Replacements in an antibody Fv modelled against a BamD-like lipoprotein

The target is the outer membrane lipoprotein BamD-like domain-containing protein from Myxococcales bacterium.

Target sequence: MGDELRAELVLIGKARRALQADDPQRALELLDAHARAFPQGQMREDRQVLRIEALCAADKGQQARAEARQLLRTYPGSAHAGRVREACPTR

Starting Fv, with heavy and light chains each numbered sequentially: VH: QVQLQQSGAELAKPGASVNLSCKASGYTFTDNLIHWVKQRPGQGLEWIGYISPENGYASYNQQFKDKATLTADKSSSTAYMQLSRLTYEDSSVYYCARETLIPENNYHVLDVWGTGTTVTVSS VL: DVLMTQIPLSLPVSLGDQASISCRSSQNYNDDDDNNFIEWYLQKPGQSPKLLIYKASNRFSGVPDRFSGSGSGTDFTLKISRVEAEDLGVYYCFQSDLEIDTFGSGTKLEIK

Backbone model:
Amino acid sequence: MGDELRAELVLIGKARRALQADDPQRALELLDAHARAFPQGQMREDRQVLRIEALCAADKGQQARAEARQLLRTYPGSAHAGRVREACPTR
Amino acid sequence: QVQLQQSGAELAKPGASVNLSCKASGYTFTDNLIHWVKQRPGQGLEWIGYISPENGYASYNQQFKDKATLTADKSSSTAYMQLSRLTYEDSSVYYCARETLIPENNYHVLDVWGTGTTVTVSS
Amino acid sequence: DVLMTQIPLSLPVSLGDQASISCRSSQNYNDDDDNNFIEWYLQKPGQSPKLLIYKASNRFSGVPDRFSGSGSGTDFTLKISRVEAEDLGVYYCFQSDLEIDTFGSGTKLEIK
Repeated sequence: MGDELRAELVLIGKARRALQADDPQRALELLDAHARAFPQGQMREDRQVLRIEALCAADKGQQARAEARQLLRTYPGSAHAGRVREACPTR
Repeated sequence: QVQLQQSGAELAKPGASVNLSCKASGYTFTDNLIHWVKQRPGQGLEWIGYISPENGYASYNQQFKDKATLTADKSSSTAYMQLSRLTYEDSSVYYCARETLIPENNYHVLDVWGTGTTVTVSS
Repeated sequence: DVLMTQIPLSLPVSLGDQASISCRSSQNYNDDDDNNFIEWYLQKPGQSPKLLIYKASNRFSGVPDRFSGSGSGTDFTLKISRVEAEDLGVYYCFQSDLEIDTFGSGTKLEIK
């Protein structure tokens, strides 16, 4: 259990740093790797938030907004809700 | 058998408040959002908002933010909508509806509806 | 805010006719791939609304196959291949965006 969460945090941390370094394609690759390894992992909400941000940074704004909708319905009142709403402003 | 049982008709005076109830049965109440919908006589449907019974979070149509307050009571499996400062325009049938996930499509729908509560605002 | 416009407002038919109802969104919240967040509901006289179609083209459980949905972007269509008496009522399209939902204006399907 602790080992699984630690492995999740390594992948999520790498994805966050890739996005901070303006490399959204690398972030998406790392987030996809997390999804394959830990589909029901404890960091799955954080993965989805970072994925939305990375999609927007990769000029995939419509996909980012579609995934934001699903996240907000899956996690109503999420602490990340403001971040998700603002991740990819439309128009 | 999933059901939403709505409270009976309400007669109220302008300026008053009413509290409408929507009692859920046949499923785990906290698993699903509950939506509320207004329909004036002879008119179309207007979406009011939804509430998460799990944590009390609610999302509102902008037009209803100052009119409707959504709450939920886990112990009675009942969602509530309070309508405040009633006017004649609030005379309507009000529906509650359950949102559920269709897992095959990862898609949320309104699959079960209550029978509606009629609110009449009259002097 | 999103406006969902339905055409026509009233659609008189004879039983057995094909019927076609259009829904147009003022904003495109859906992409062209598979993120069509459009549903169709039917409200029969004196009844609560019931789900017919979700995700633009999928029939909900128990809905007869004479109902079909199509479209993408801002333009969506509901078709009934052979109208039966039980199909009469008001049809609403419904769109979701993030935490906000919107019903269309409604189309009344009625006998000529």

All structures and binding changes described here are computational predictions, not measurements.

Variant 1. With light E99D, in CDR-L3, predicted binding is weaker than for the parent sequence, the best design so far and at this point the starting Fv. The glutamate forms a salt bridge with target R85 and rests against target L72. Aspartate preserves the salt bridge but no longer meets L72, and heavy L33 loses its contact with target P76. Charge alone appears insufficient here, since the extra methylene of glutamate probably supplies useful nonpolar contact. The parent sequence is retained.

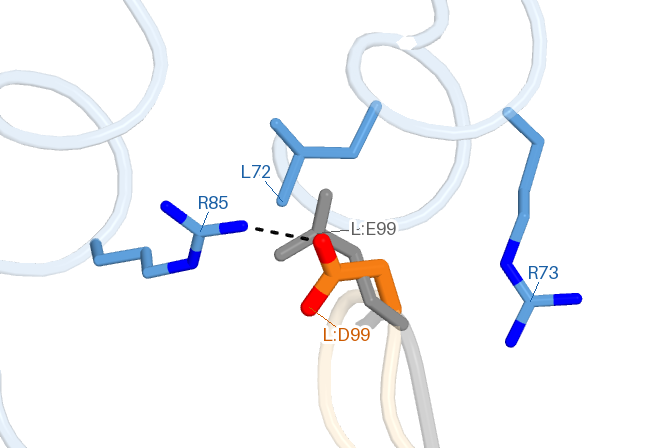
Light E99D beside target L72, R73 and R85, with the old side chain in gray, the new one in orange and target residues in blue. Dashes in these pictures mark polar contacts in a single prediction; the text goes by what most predictions agree on, which may be fewer bonds.

Variant 2. Light N30G, in CDR-L1, leaves predicted binding essentially unchanged. Asparagine and glycine each only graze target Q62, although neighbouring light Y29 gains a contact with target A66. The asparagine side chain seems to contribute little in this background, and the replacement is not adopted.

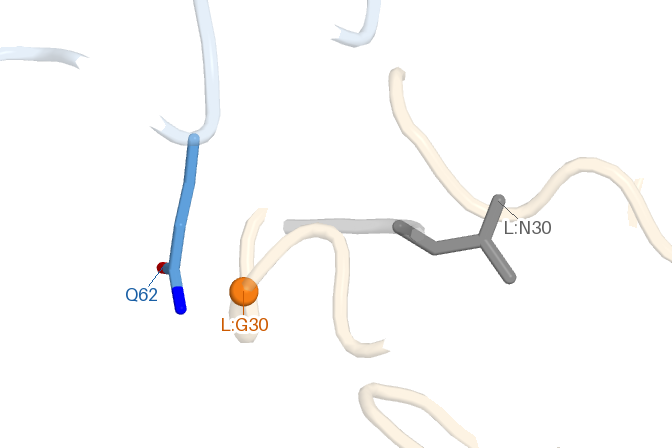
Light N30G near target Q62, with the earlier binder superposed on the new pose.

Variant 3. Heavy Y57I, in CDR-H2, gives a predicted loss. The tyrosine lies against the target loop residues P76 and G77 and hydrogen bonds to target R85, whereas isoleucine makes only marginal contact with G77. Proline and glycine offer a surface well suited to a flat aromatic ring, which a shorter, branched side chain probably cannot cover. Heavy Y57 stays.

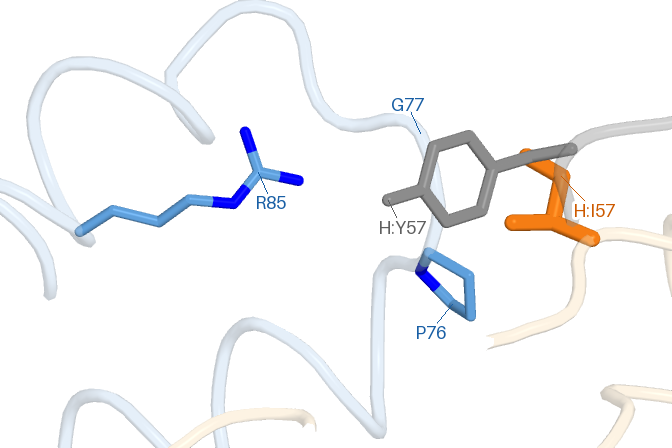
Heavy Y57I with target P76, G77 and R85.

Variant 4. Combining heavy Y57S with heavy E99Q makes predicted binding much weaker. Serine removes the ring that covers target P76 and G77, while glutamine in CDR-H3 removes the charge that pairs with target R73. The complex cannot be modelled reliably, so the new contacts are unknown and the loss cannot be divided between the replacements. Neither is kept.

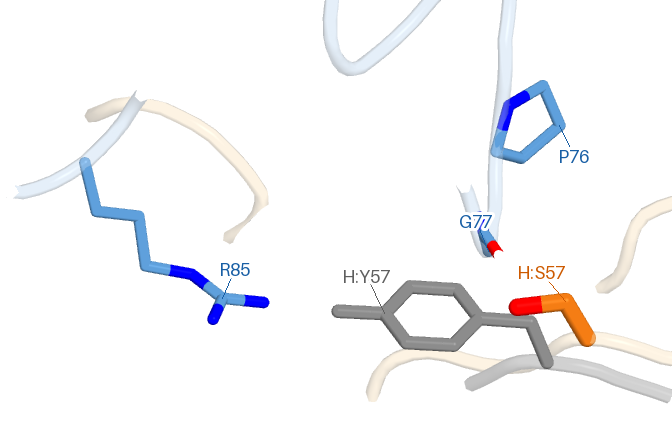
Heavy Y57S with target P76, G77 and R85.

Variant 5. The pairing of heavy Y57L and light L98V is predicted to be severely damaging. In the parent sequence, light L98 of CDR-L3 nestles among target R65, A68, R69 and L72, and its backbone hydrogen bonds to R73. Valine shortens this side chain, while leucine takes away the aromatic ring at heavy 57. Either could weaken the packing, but no dependable binding geometry emerges to show how. The parent sequence stands.

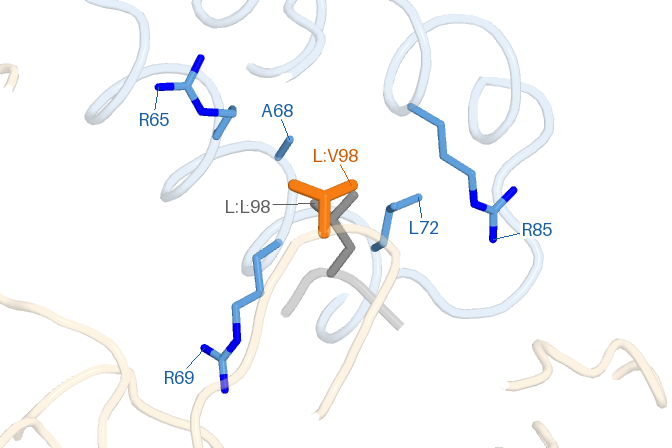
Light L98V with target R65, A68, R69, L72 and R85.

Variant 6. Light L98M is predicted to be tolerated, with no clear gain. Methionine retains the packing against target A68, R69 and L72 and the backbone hydrogen bond to R73. Contact with R65 is lost, while heavy N106 now packs against target Q70. A flexible hydrophobic side chain of similar size apparently fills this site about as well as leucine, which remains in place.

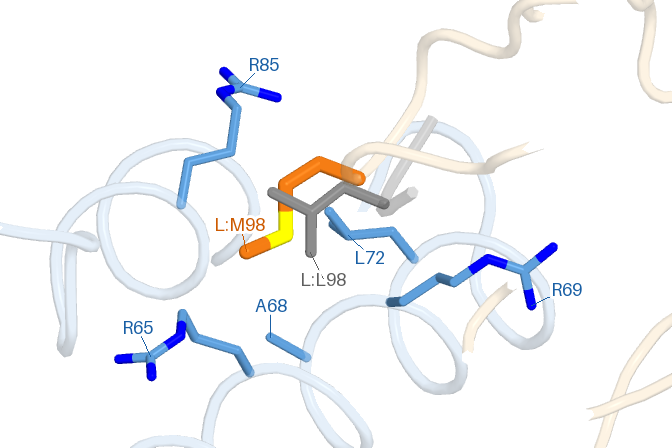
Light L98M with target R65, A68, R69, L72 and R85.

Variant 7. With light N36A and light F37G together in CDR-L1, predicted binding is stronger. Position 36 has no persistent target contact before or after, and glycine gives up the packing of F37 against target A66 and R69. The new contacts arise in CDR-H3, where heavy E99 packs against target R73 and the backbone of heavy H108 hydrogen bonds to target Q70. Trimming CDR-L1 may let the Fv settle more closely on this helix, although neither replacement can be credited alone. Both enter the parent sequence.

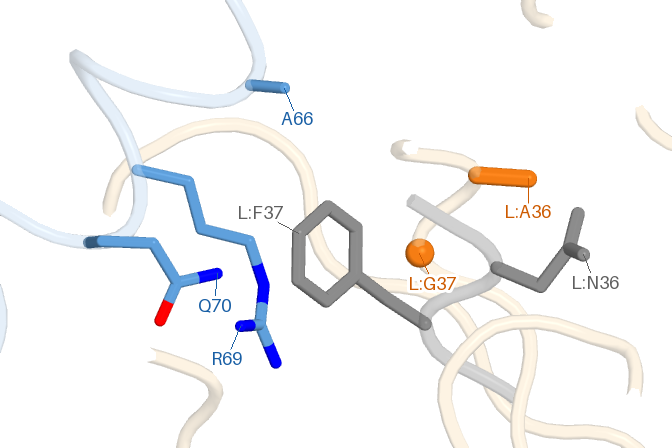
Light N36A and F37G with target A66, R69 and Q70.

Variant 8. Heavy Y50R with heavy H108I produces a large predicted loss. At position 50 in CDR-H2, arginine still lies against target R73, as tyrosine does, but brings two positive charges together. At position 108 in CDR-H3, isoleucine keeps the packing against target Q70 but loses the histidine's hydrogen bonds to Q70 and its contact with R73. The Fv also binds in a different orientation in the model. Repulsion and lost polar contacts may both contribute, and the pair is discarded.

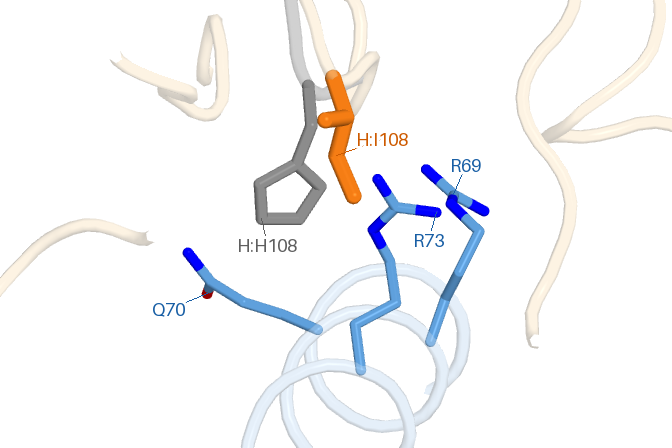
Heavy H108I with target R69, Q70 and R73, with the earlier binder superposed on the new pose.

Variant 9. Heavy S52Y, in CDR-H2, weakens predicted binding. Tyrosine contacts target P76 just as serine does, so its bulk adds no new partner, and heavy L33 loses its contact with target R73. A large ring here may hold nearby residues away from the target. The serine is retained.

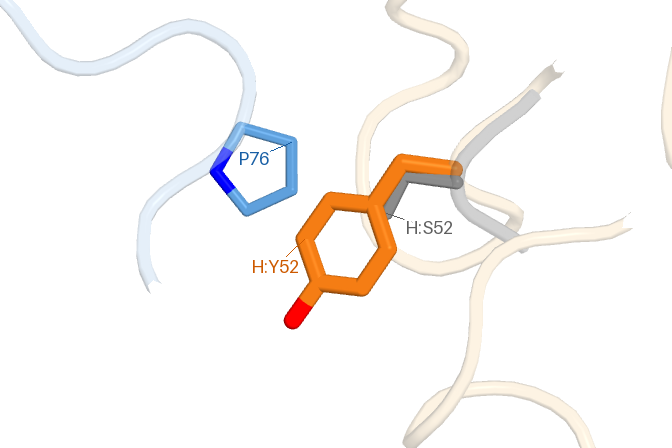
Heavy S52Y beside target P76.

Variant 10. Light N30G, now in the background containing light A36 and G37, gives a predicted gain. The backbone of N30 hydrogen bonds to target Q62 in this parent sequence, whereas glycine only brushes Q62 and light N35 packs against it instead. Glycine permits backbone angles that other residues disfavor and may help the remodelled loop present N35. The contrast with variant 2 suggests that its value depends on the rest of CDR-L1. The replacement is carried forward.

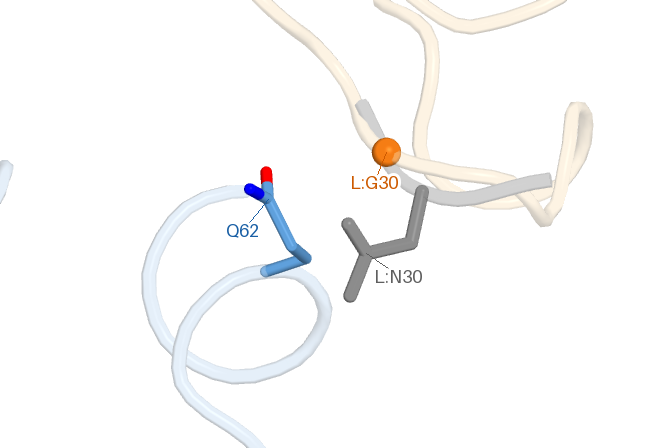
Light N30G near target Q62.

Variant 11. For light Y29F, in CDR-L1, there is no appreciable change in predicted binding. Tyrosine lies at the fringe of target Q62 and R69, while phenylalanine packs more definitely against R69. The hydroxyl appears dispensable, but the firmer ring contact brings no evident benefit, and the parent sequence keeps Y29.

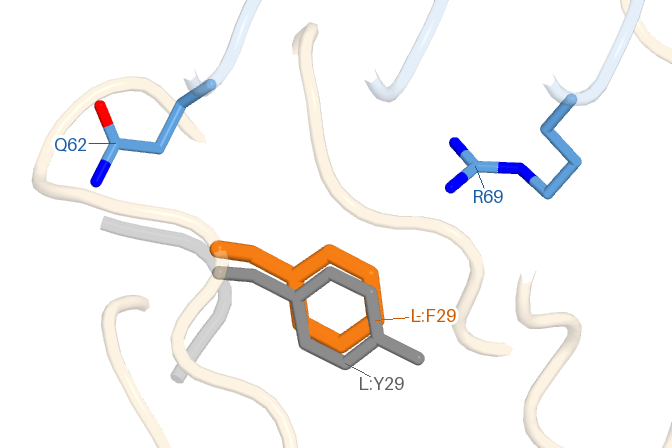
Light Y29F with target Q62 and R69.

Variant 12. Light S96D and light L98R, introduced together in CDR-L3, are predicted to be damaging. Aspartate exchanges the serine's packing and backbone hydrogen bond at target R69 for a salt bridge with R73. Arginine only skims target R69, L72 and R85, losing the leucine's hydrophobic packing and its backbone hydrogen bond to R73. Heavy L33, heavy Y57 and light N35 also lose contacts. A positive charge among target arginines plausibly outweighs the new salt bridge, though the replacements are not separated. Neither is adopted.

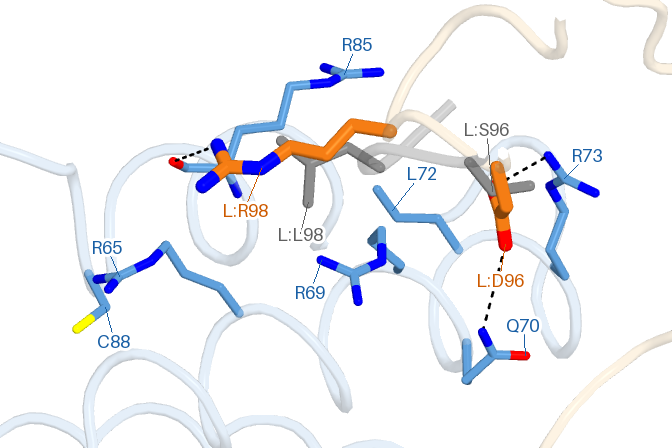
Light S96D and L98R with target R65, R69, Q70, L72, R73, R85 and C88.

Variant 13. Predicted binding is stronger with light S96Q. Where serine contacts target R69, glutamine hydrogen bonds to Q70 and packs against R73, and the backbone of light N28 gains a hydrogen bond to target Q62. In exchange, heavy Y50 leaves R73, heavy H108 loses a hydrogen bond to target T74, and light L98 leaves R65. The longer, neutral amide seems well suited to reaching Q70 while lying beside a positively charged residue. This variant becomes the parent sequence.

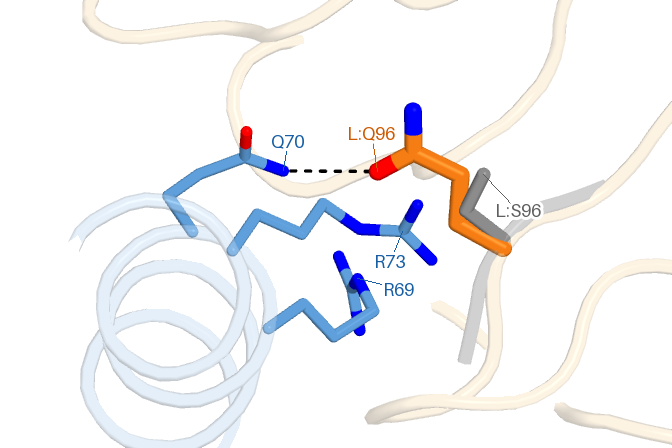
Light S96Q with target R69, Q70 and R73.

Variant 14. Light N35D, in CDR-L1, is predicted to be neutral. Aspartate keeps the asparagine's packing against target Q62 and Q63 and its backbone hydrogen bond to R69, but loses contact with A66. The added charge forms no salt bridge, suggesting that shape and backbone placement matter more at this position. N35 is retained.

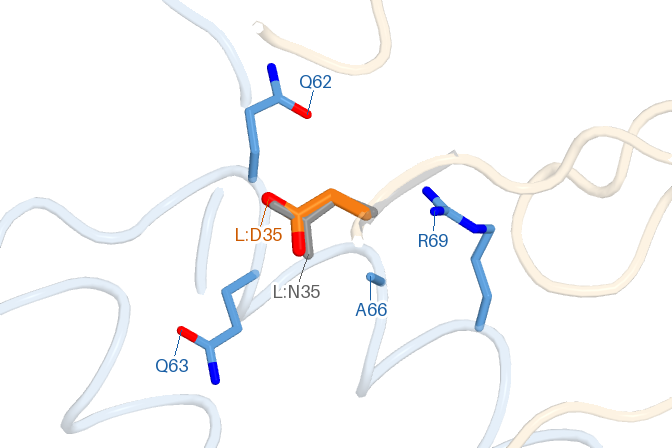
Light N35D with target Q62, Q63, A66 and R69.

Variant 15. Light G30L leads to much weaker predicted binding. Leucine, like glycine, makes only glancing contact with target Q62, but its neighbours are disturbed. Light N28 loses its hydrogen bond to Q62, and light N35 no longer packs against Q62 or Q63. A new contact between light L98 and target R69 does not compensate. Position 30 probably acts through the shape of CDR-L1, which a bulky hydrophobic residue disrupts. Glycine stays.

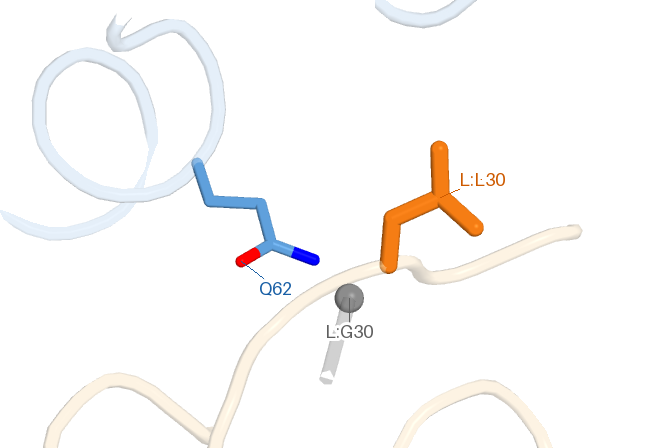
Light G30L near target Q62.

Variant 16. The combination of heavy S52A, heavy E99D and light D32N is predicted to be advantageous. Alanine preserves the serine's contact with target P76. The shorter aspartate at heavy 99 gives up the packing and salt bridge with target R73 and hardly reaches it. Light 32, in CDR-L1, has no stable target contact as either residue. Heavy H108 trades a hydrogen bond to target Q70 for one to T74. These contacts do not readily explain the gain, and no single replacement can be credited. All three are carried forward.

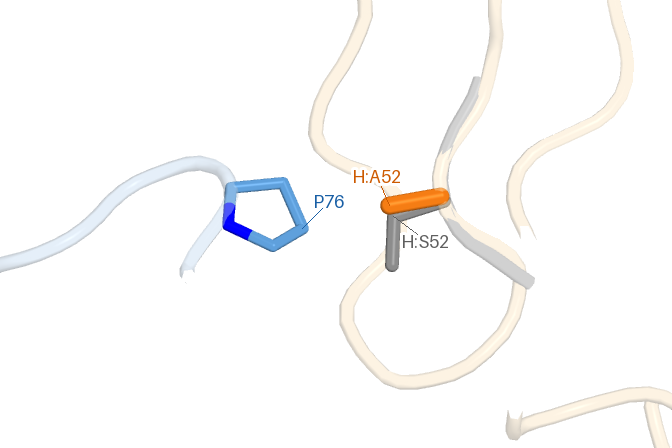
Heavy S52A beside target P76.

Variant 17. Heavy Y57W leaves predicted binding about the same. Tryptophan covers target P76 and G77 as tyrosine does but lacks the hydrogen bond to R85, against which light L98 now packs. Set beside the loss with isoleucine in variant 3, this suggests that a broad aromatic face matters more than the hydroxyl. The parent sequence keeps Y57.

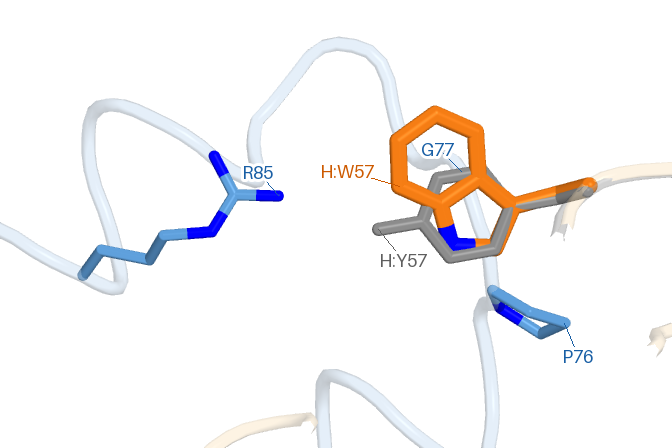
Heavy Y57W with target P76, G77 and R85.

Variant 18. Heavy L101I together with light Q96R results in a predicted loss. Heavy 101, in CDR-H3, makes only slight contact with target T74 as either residue. At light 96, arginine loses the glutamine's hydrogen bond to target Q70 and its packing against R73, and places a like charge near R73. Light L98 gains contact with target A68. The arginine is the more likely cause, though it is not examined alone, and neither replacement is kept.

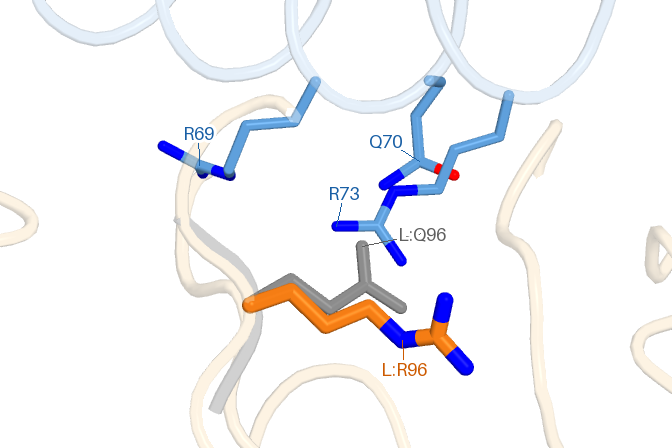
Light Q96R with target R69, Q70 and R73.

The best design overall is variant 16, which carries heavy S52A and E99D and light N30G, D32N, N36A, F37G and S96Q. Its predicted binding is much stronger than that of the starting Fv, and its interface is modelled with confidence.

Resulting sequence: VH: QVQLQQSGAELAKPGASVNLSCKASGYTFTDNLIHWVKQRPGQGLEWIGYIAPENGYASYNQQFKDKATLTADKSSSTAYMQLSRLTYEDSSVYYCARDTLIPENNYHVLDVWGTGTTVTVSS VL: DVLMTQIPLSLPVSLGDQASISCRSSQNYGDNDDNAGIEWYLQKPGQSPKLLIYKASNRFSGVPDRFSGSGSGTDFTLKISRVEAEDLGVYYCFQQDLEIDTFGSGTKLEIK

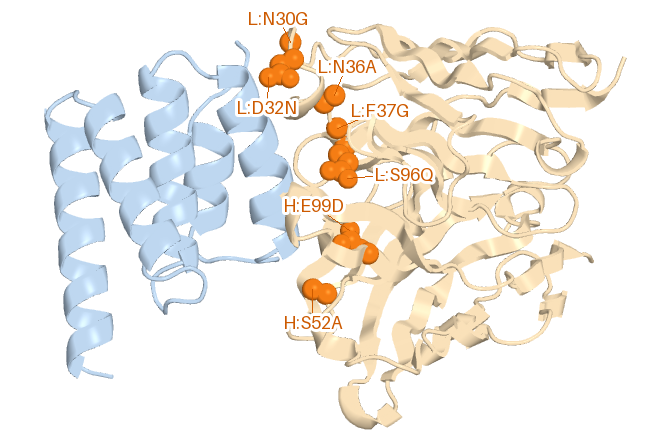
The whole complex, with the target in pale blue, the binder in pale orange and side chains that differ from the starting Fv as orange spheres.

The predictions favor a binder that follows the target helix from Q62 to T74 and covers the P76–G77 loop beyond it. At that loop they favor an aromatic residue at heavy 57, either tyrosine or tryptophan, and a small one at heavy 52, with heavy L33 and N55 also contacting P76. Around target Q70, R73 and T74 they favor side chains that both pack and hydrogen bond, as heavy H108 and light Q96 do. Light D101, which is never varied, pairs with R73, whereas the salt bridge from heavy 99 appears dispensable. Target L72 is best matched by leucine or methionine at light 98 and by glutamate at light 99, which also pairs with R85. Near target Q62 and Q63, the preferred CDR-L1 has small residues at light 36 and 37 and glycine at light 30, leaving light N28 and N35 to make contact. The predictions disfavor bulk at light 30 or heavy 52, a nonaromatic residue at heavy 57 and a shorter acid at light 99. They also argue against arginine facing this arginine-rich surface, since every variant introducing it at heavy 50, light 96 or light 98 has weaker predicted binding, though always alongside another replacement.